The target is an IS200/IS605 family transposase from Deinococcus.

Target sequence: MHMAGERSTRHAHFNLNYHLVFTPKYRRRSFFGPSRERLMEIFTATCAERDWLIRGMEVMPDHVHIFVSCPPKWSPSDIAKILKGVSARLMLQEFPELRRRGHLWTNAYYVGSAGNISADVIQRYIENQRKAQVDDDGV

Starting binder sequence: MKTPLERAIETLREVAEAIDGMTTEEADAFAKRKAAENPDLFNNMGVDEGEEGELLLTIWLSPHSKYEFTLAELNELLAR

Backbone model:
């Protein structure tokens, strides 16, 4: 009797959900038509090979949002490294015009965090300091 | 005890001082580690090489809030 309930799929229900944002180097508008569709295919295939479930993906010309569900053994840095590394290799091979001084993506990326409670305070500080710098320069 | 803003400024000063003279790879690893040590302050940080070979620090605060600085810009920001 084949138990559909090998129930081995229940072990994957401990997945963690991540929101990742990547930007191309130099904020270059990079993903249109064929390059946009290809990037989506690459991320989809990359996730499928690893039992990562894409819960949402938005590819804009100058950045990408990926909502992905992954088993707990994968750290967010590992997930980002794999998605960026595979996509950079394939995209730069197929769309060489995207190459700028090496890599496709910036090193820094966003990964979803429940604990970034000070973002508004730090953002306000940076903006206020920049306003003071502009005023000095304007005289 | 220090406020979150005071801790953020102190951390950014530490990053600015430490990464001066590092390779991009070393600076990126250092910045990422400092962000990971302070997850209530920064989502992530990283360092890239700019078009003229300079270090560019990127700070992610939220999915829609990202700032980039050269070392000169960061030092000027923090001097005030």
């Amino acid at each position: 009797m084949h138990m559909a309930g090998e129930r081995s799929t229940r072990h994957a229900h401990f997945n963690l959900n991540y929101h990742l944002v990547f930007t191309p180097k130099y904020r270059r508008r990079s993903f249109f038509g064929p390059s946009r569709e290809r990037l989506m295919e690459i991320f989809t295939a990359t996730c499928a090979e690893r039992d990562w479930l894409i819960r949402g993906m938005e590819v804009m010309p100058d950045h990408v949002h990926i909502f992905v569900s992954c088993p707990p053994k994968w750290s967010p840095s590992d997930i980002a490294k794999i998605l960026k590394g595979v996509s950079a290799r394939l995209m730069l091979q197929e769309f060489p015009e995207l190459r700028r001084r090496g890599h496709l993506w910036t090193n820094a990326y966003y990964v979803g965090s429940a604990g970034n409670i000070s973002a508004d305070v730090i953002q306000r500080y940076i903006e206020n300091q920049r306003k003071a710098q502009v005023d000095d320069d304007g005289v | 005890m220090k406020t979150p803003l005071e801790r953020a400024i102190e951390t950014l000063r530490e990053v600015a001082e430490a990464i001066d003279g590092m390779t991009t790879e070393e600076a990126d690893a250092f910045a990422k580690r400092k962000a990971a040590e302070n997850p209530d302050l920064f989502n992530n940080m990283g360092v890239d090489e700019g078009e003229e070979g300079e270090l560019l620090l990127t700070i992610w605060l939220s999915p829609h809030s990202k700032y980039e600085f050269t070392l000169a810009e960061l030092n000027e920001l923090l001097a005030r």

Every structure and binding outcome here is a computed prediction, with no experimental measurement behind it.

## Candidate 1: L77M

L77M ranks about level with the starting design. In the binder's third helix, Leu77 rests against target Tyr125, Ile126 and Gln129. Methionine keeps these contacts and the backbone hydrogen bonds, so either hydrophobic side chain seems adequate. The starting sequence remains the working design.

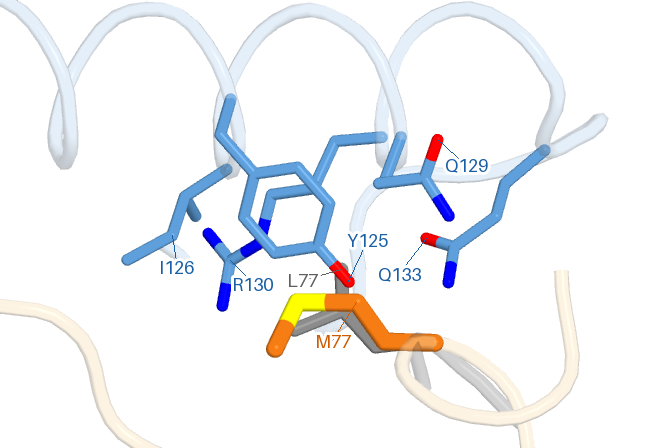
L77M beside target Tyr125, Ile126 and Gln129, with the old side chain gray, the new one orange and target residues blue. Only one of the repeated predictions is pictured each time, with dashes for its possible hydrogen bonds; the text counts only contacts that most of the models share.

## Candidate 2: D40E

D40E leaves predicted binding essentially unchanged and is not kept. This binder loop position hydrogen-bonds to target Ser118 through its backbone both before and after, which may be why lengthening the acidic side chain matters little.

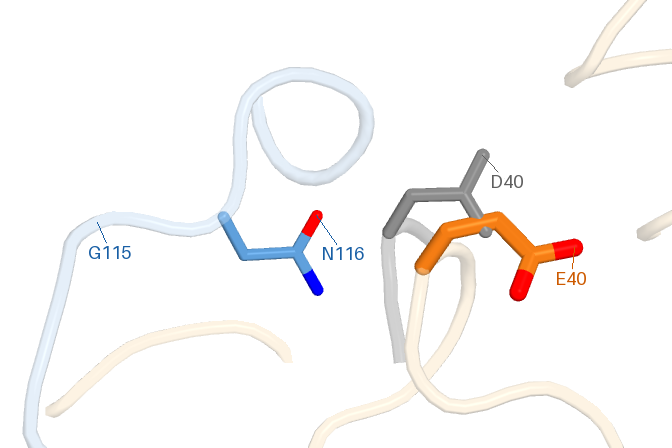
D40E near target Gly115 and Asn116.

## Candidate 3: S62L

S62L ranks no better or worse than the working design. Ser62, in the binder's second strand, only grazes target Tyr110. Leucine reaches target Ala119, but binder Leu61 loses its own contact with that residue, suggesting that packing is traded rather than added. Serine stays.

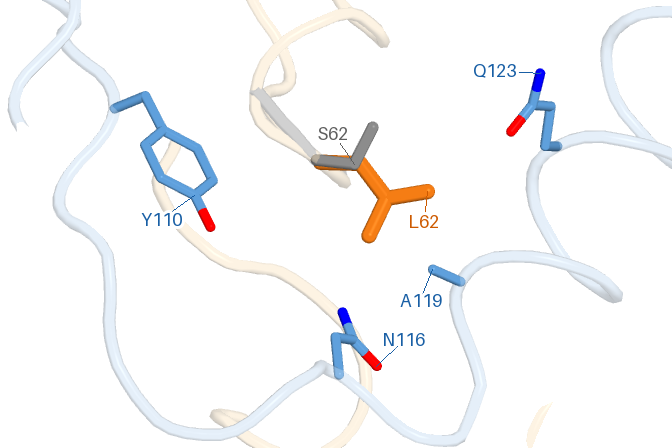
S62L among target Tyr110, Asn116, Ala119 and Gln123.

## Candidate 4: W60F

W60F is predicted to bind more tightly and enters the working design. From the binder's second strand, Trp60 covers a largely hydrophobic patch formed by target Val21, Thr23, Ala108, Tyr109 and Tyr110. Phenylalanine keeps all but Thr23. Meanwhile, binder Asp48 gains packing against target Lys25, and the backbone of binder Asp40 bonds to target Asn116. The smaller ring may let the surrounding interface settle more closely.

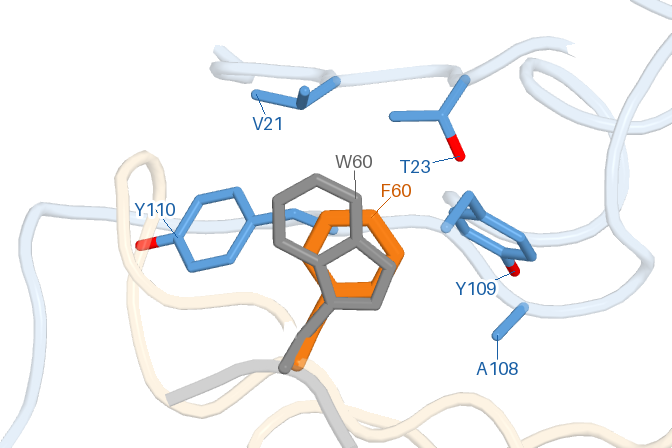
W60F against target Val21, Thr23, Ala108, Tyr109 and Tyr110.

## Candidate 5: D40N and L77F

Together, D40N and L77F make a comparable predicted binder, and neither is adopted. Binder Asn40 keeps a backbone hydrogen bond to target Ser118 but not to Asn116. Binder Phe77 touches the same target residues as leucine but drops the backbone bond to Tyr125. The salt bridge from binder Glu68 to target Arg27 also disappears, at no evident net cost.

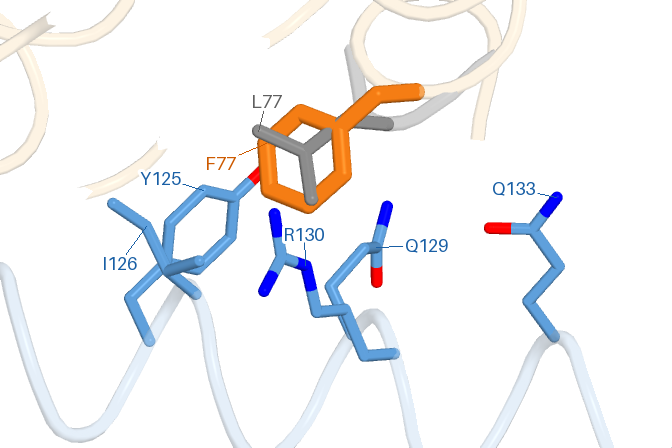
L77F beside target Tyr125, Ile126 and Gln129.

## Candidate 6: D48Q and L78W

The candidate with D48Q and L78W ranks far worse and is discarded. In the binder's first strand, Asp48 forms a salt bridge with target Lys25 and hydrogen-bonds to Asn107, while binder Leu78, in the third helix, just brushes target Tyr125. The variant cannot be placed reliably on the target. Losing the short acid is a plausible cause, but the bulky tryptophan could also be responsible.

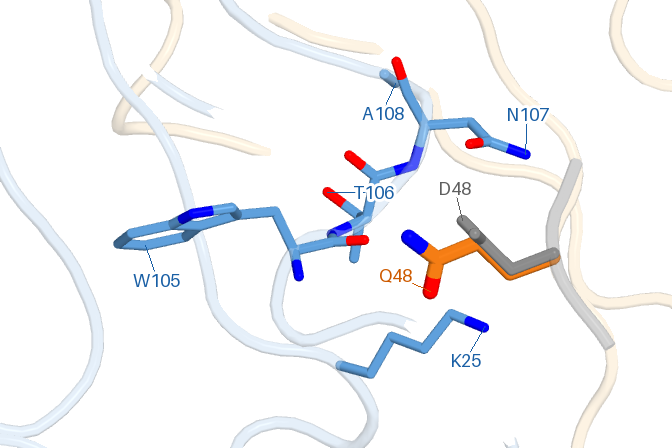
D48Q superimposed on the earlier design's pose, near target Lys25, Thr106 and Asn107.

## Candidate 7: T11V and E17A

T11V with E17A performs much like the working design in silico, and both are left behind. These positions in the binder's first helix make no lasting contact with the target before or after, so their more hydrophobic side chains presumably have nothing on it to engage.

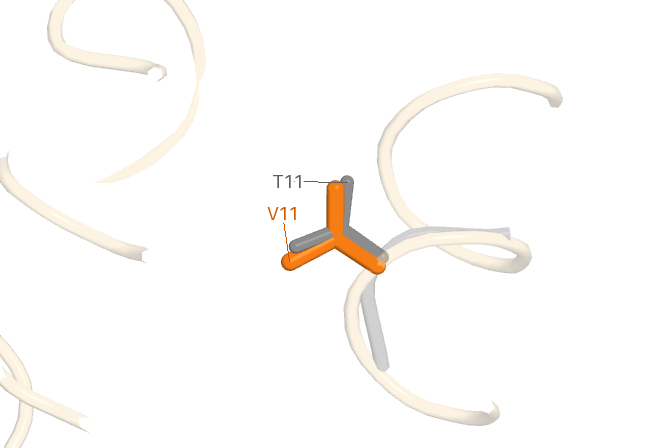
T11V, with no target residue near enough to draw.

## Candidate 8: F69D

F69D is a far poorer predicted binder, so phenylalanine stays. Phe69, in the binder's third strand, leans on target Ile126, whereas the aspartate variant has no dependable bound arrangement. Burying a charge in place of a hydrophobic ring is generally costly, and here it may disturb the interface, the binder's own fold or both.

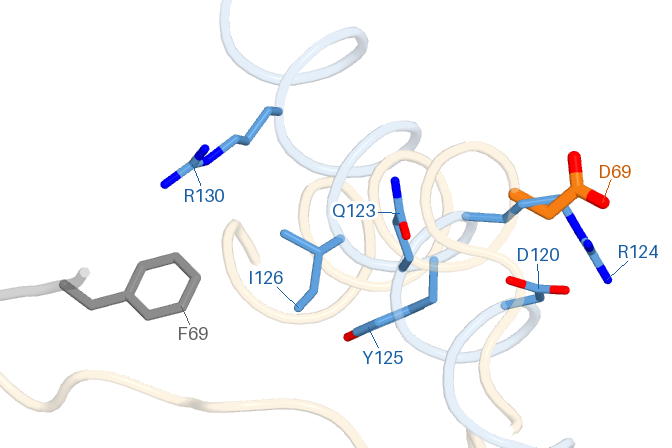
F69D laid onto the earlier design's pose, near target Gln123, Ile126 and Arg130.

## Candidate 9: E51D and F60Y

Combining E51D and F60Y gives weaker predicted binding, and the pair is dropped. In a binder loop, Asp51 reproduces glutamate's contacts with target Tyr26, Arg28 and Arg101. Binder Tyr60 keeps the ring's packing and adds a hydrogen bond to target Thr23, which binder Lys66 stops touching. That bond may not repay the cost of taking a hydroxyl out of water, though the substitutions are not tested separately.

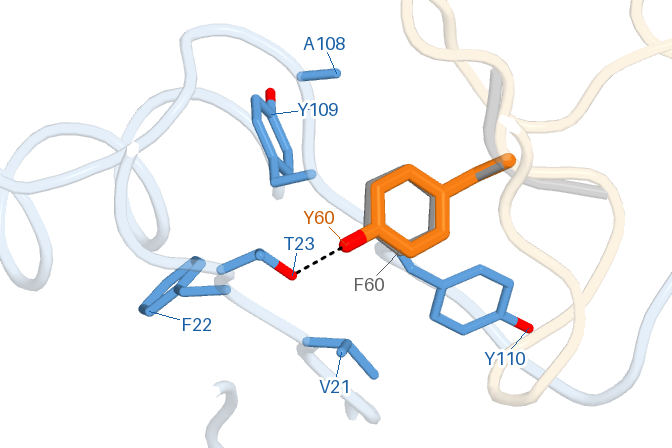
F60Y among target Val21, Thr23, Ala108 and Tyr110.

## Candidate 10: G46Q and F60Y

G46Q with F60Y underperforms severely in silico and is rejected. Gly46, in the binder's first strand, makes only marginal contact with target Ala108, part of the patch under binder Phe60. No trustworthy complex emerges for the variant. Since the previous candidate also carries F60Y and suffers less, crowding by glutamine may add to the damage.

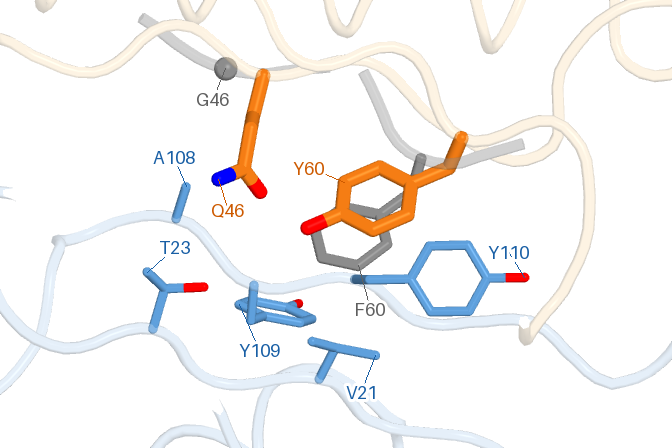
F60Y and G46Q with target Val21, Thr23, Ala108, Tyr109 and Tyr110.

## Candidate 11: P63E and Y67F

With P63E and Y67F, the design ranks worse, and neither carries forward. Binder Glu63 still touches target His19 and Tyr110, but lacks the rigidity proline gives a loop. In the binder's third strand, Phe67 keeps tyrosine's packing on target Gln123, Ile126 and Glu127 but loses its hydrogen bond to Glu127. Either change could account for the decline.

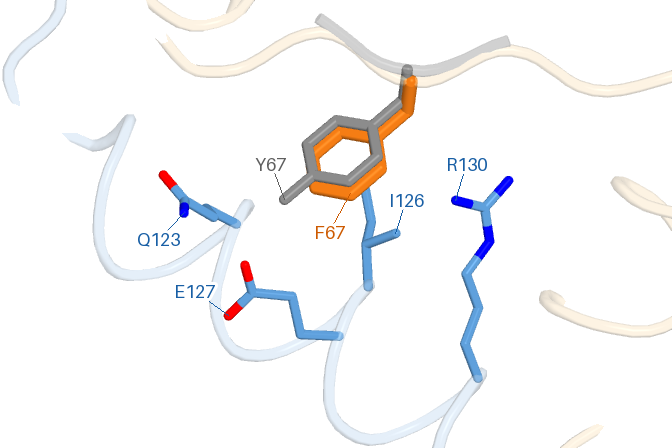
Y67F beside target Gln123, Ile126, Glu127 and Arg130.

## Candidate 12: G46I

G46I is predicted to bind more weakly, so glycine is retained. Isoleucine makes fuller contact with target Ala108, but binder Asn43 loses its hydrogen bond to the backbone of target Val111, and binder Asp28 no longer touches target Asn107. A large side chain here may push the first strand out of place, which would also fit the candidate containing G46Q.

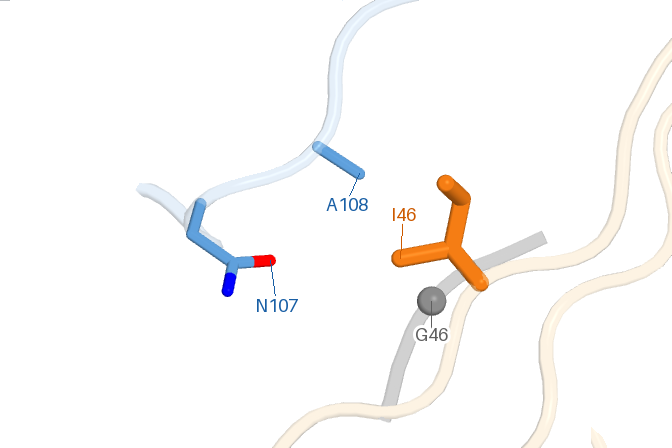
G46I next to target Asn107 and Ala108.

## Candidate 13: E51D and K66Q

E51D paired with K66Q outperforms the working design in silico, and both join W60F. In the binder's third strand, Gln66 keeps lysine's contact with target Thr23 and hydrogen-bonds to Arg27, a positive residue that lies close to the positive lysine in the starting complex. Binder Asp51 keeps the salt bridge to target Arg28 and adds another to Lys25.

Relief of charge repulsion is a reasonable explanation, as is closer pairing of the acid with this basic target loop. Neither substitution is tested alone, so the credit belongs to the pair.

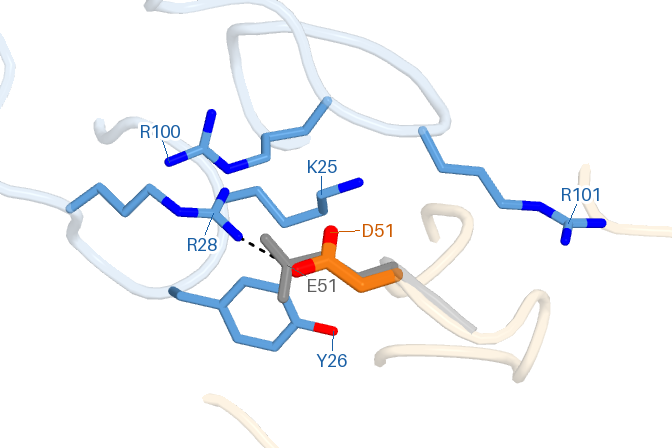
E51D near target Lys25, Tyr26 and Arg28, with the old binder superimposed on the new pose.

## Candidate 14: D28A and N43L

D28A plus N43L ranks far worse and is set aside. Asp28, in the binder's second helix, touches target Asn107. Binder Asn43, in the first strand, lies against target Tyr110 and hydrogen-bonds to the backbone of Val111. A leucine side chain cannot make that bond, but with paired substitutions and no reliable model of the complex, the cause is uncertain.

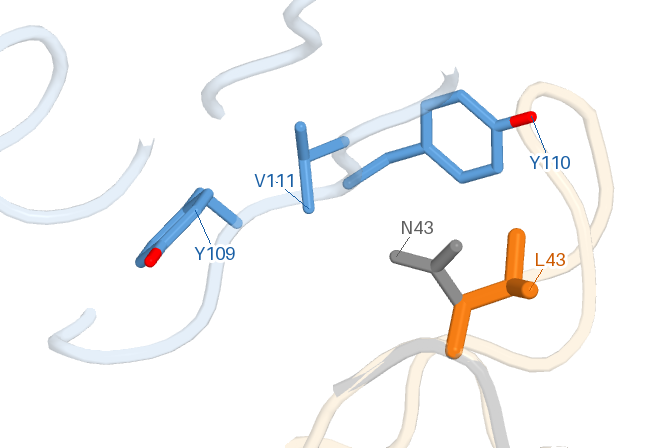
N43L placed on the earlier design's pose, beside target Tyr109, Tyr110 and Val111.

## Candidate 15: E68A

E68A makes little difference to the ranking and is not retained. Glu68, in the binder's third strand, touches target Tyr26 and hydrogen-bonds to its backbone. Alanine gives up that bond but keeps the packing, and its own backbone bonds to target Arg130. The acid appears dispensable.

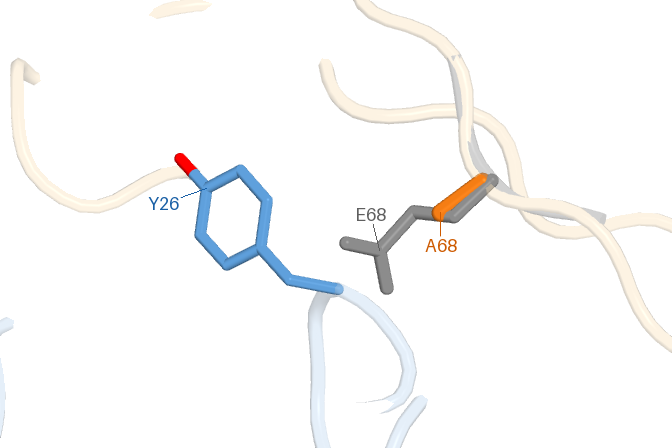
E68A beside target Tyr26, with the old binder laid onto the new pose.

## Candidate 16: D51M

D51M yields a poorer predicted binder, so aspartate stays. Methionine still contacts target Tyr26 and also reaches Arg100, but it forfeits the salt bridges to target Lys25 and Arg28. On this positively charged surface, added packing apparently cannot replace a complementary charge.

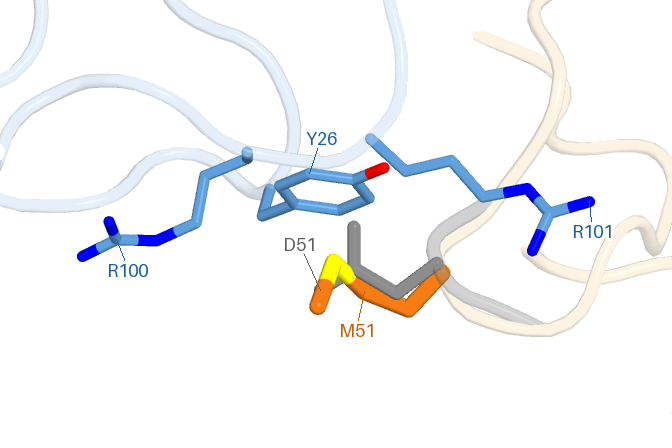
D51M near target Tyr26, Arg100 and Arg101, with the old binder overlaid on the new pose.

## Candidate 17: E52P

E52P underperforms in silico and is not adopted. Both glutamate and proline at this binder loop position only skim target Arg101. The change shows up nearby, where binder Glu49 loses its packing and salt bridge with that arginine and binder Asp51 pairs with it instead. Proline's restricted backbone may reshape the loop unfavorably.

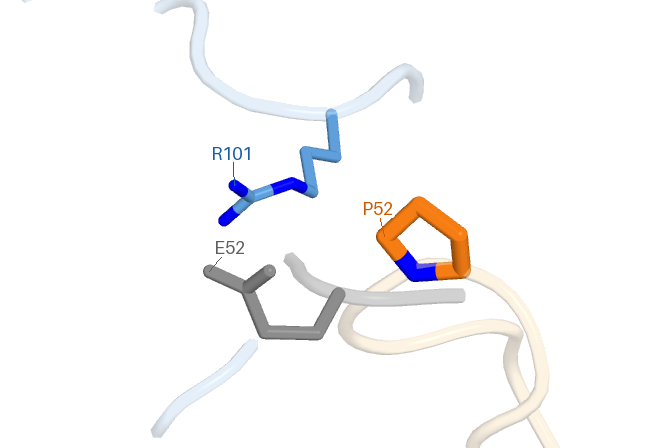
E52P near target Arg101, with the old binder placed on the new pose.

## Candidate 18: D28Q and T58N

D28Q and T58N together are predicted to bind about as tightly as the working design, which stands. Binder Gln28 gains a hydrogen bond to the backbone of target Asn107 as binder Lys32 loses its own. In the binder's second strand, Asn58 keeps threonine's contact with target Thr106 but not Ala108. Gains and losses may roughly cancel.

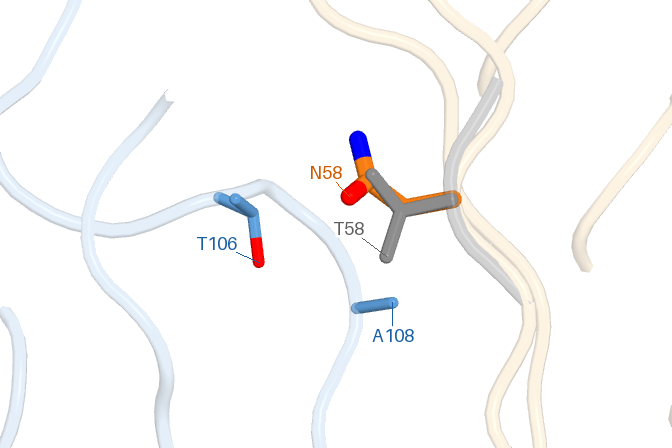
T58N by target Thr106 and Ala108, with the old binder superimposed on the new pose.

## Candidate 19: L5Q and Q66M

L5Q with Q66M is a better predicted binder, and both are kept. In the binder's first helix, Leu5 has no persistent target contact at this stage, whereas Gln5 rests against target Tyr125. Binder Met66 still touches target Thr23 and exchanges the hydrogen bond to Arg27 for packing, plausibly along the arginine's hydrocarbon stem. Like glutamine, it avoids placing a positive charge there. Either substitution, or both, may drive the gain.

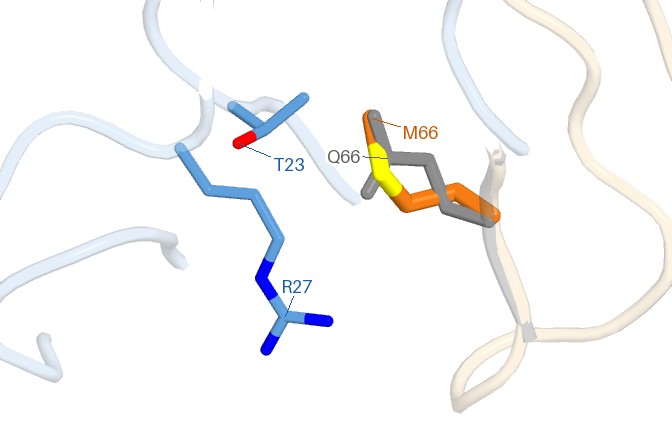
Q66M beside target Thr23 and Arg27, with the old binder laid onto the new pose.

## The final design

Candidate 19 is the best overall. It carries L5Q, E51D, W60F and K66M, ranks far better than the starting design, and has a confidently predicted interface.

Final binder sequence: MKTPQERAIETLREVAEAIDGMTTEEADAFAKRKAAENPDLFNNMGVDEGDEGELLLTIFLSPHSMYEFTLAELNELLAR

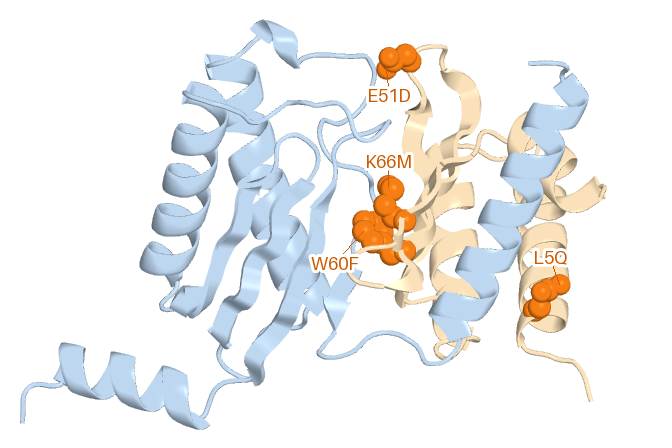
The final complex, with the target pale blue, the binder pale orange and side chains that differ from the start as orange spheres.

The predictions favor a binder that covers the target's Val21, Ala108, Tyr109 and Tyr110 patch with a compact aromatic ring at position 60. Phenylalanine ranks above tryptophan, and tyrosine appears only in poorer candidates. Alongside it, the better designs keep binder Gly46 small and retain Asn43 and Asp48 to hydrogen-bond with the target's backbone, although the evidence for those polar residues comes from paired substitutions.

Facing target Lys25, Arg28 and Arg101, the models favor acidic binder residues at positions 48, 49 and 51, with the most direct evidence at 51. Beside target Arg27, they favor an uncharged residue such as methionine or glutamine at binder position 66. Along the target helix bearing Tyr125 and Ile126, the best design uses binder Gln5, Tyr67 with its hydrogen bond, and a hydrophobic residue at 77. Binder Phe69 is also worth keeping, perhaps for the fold, since it makes no steady target contact in the final model.

The changes to avoid in the binder, by these predictions, are bulk at 46, loss of the acid at 51, proline at 52 and an acid in place of the ring at 69.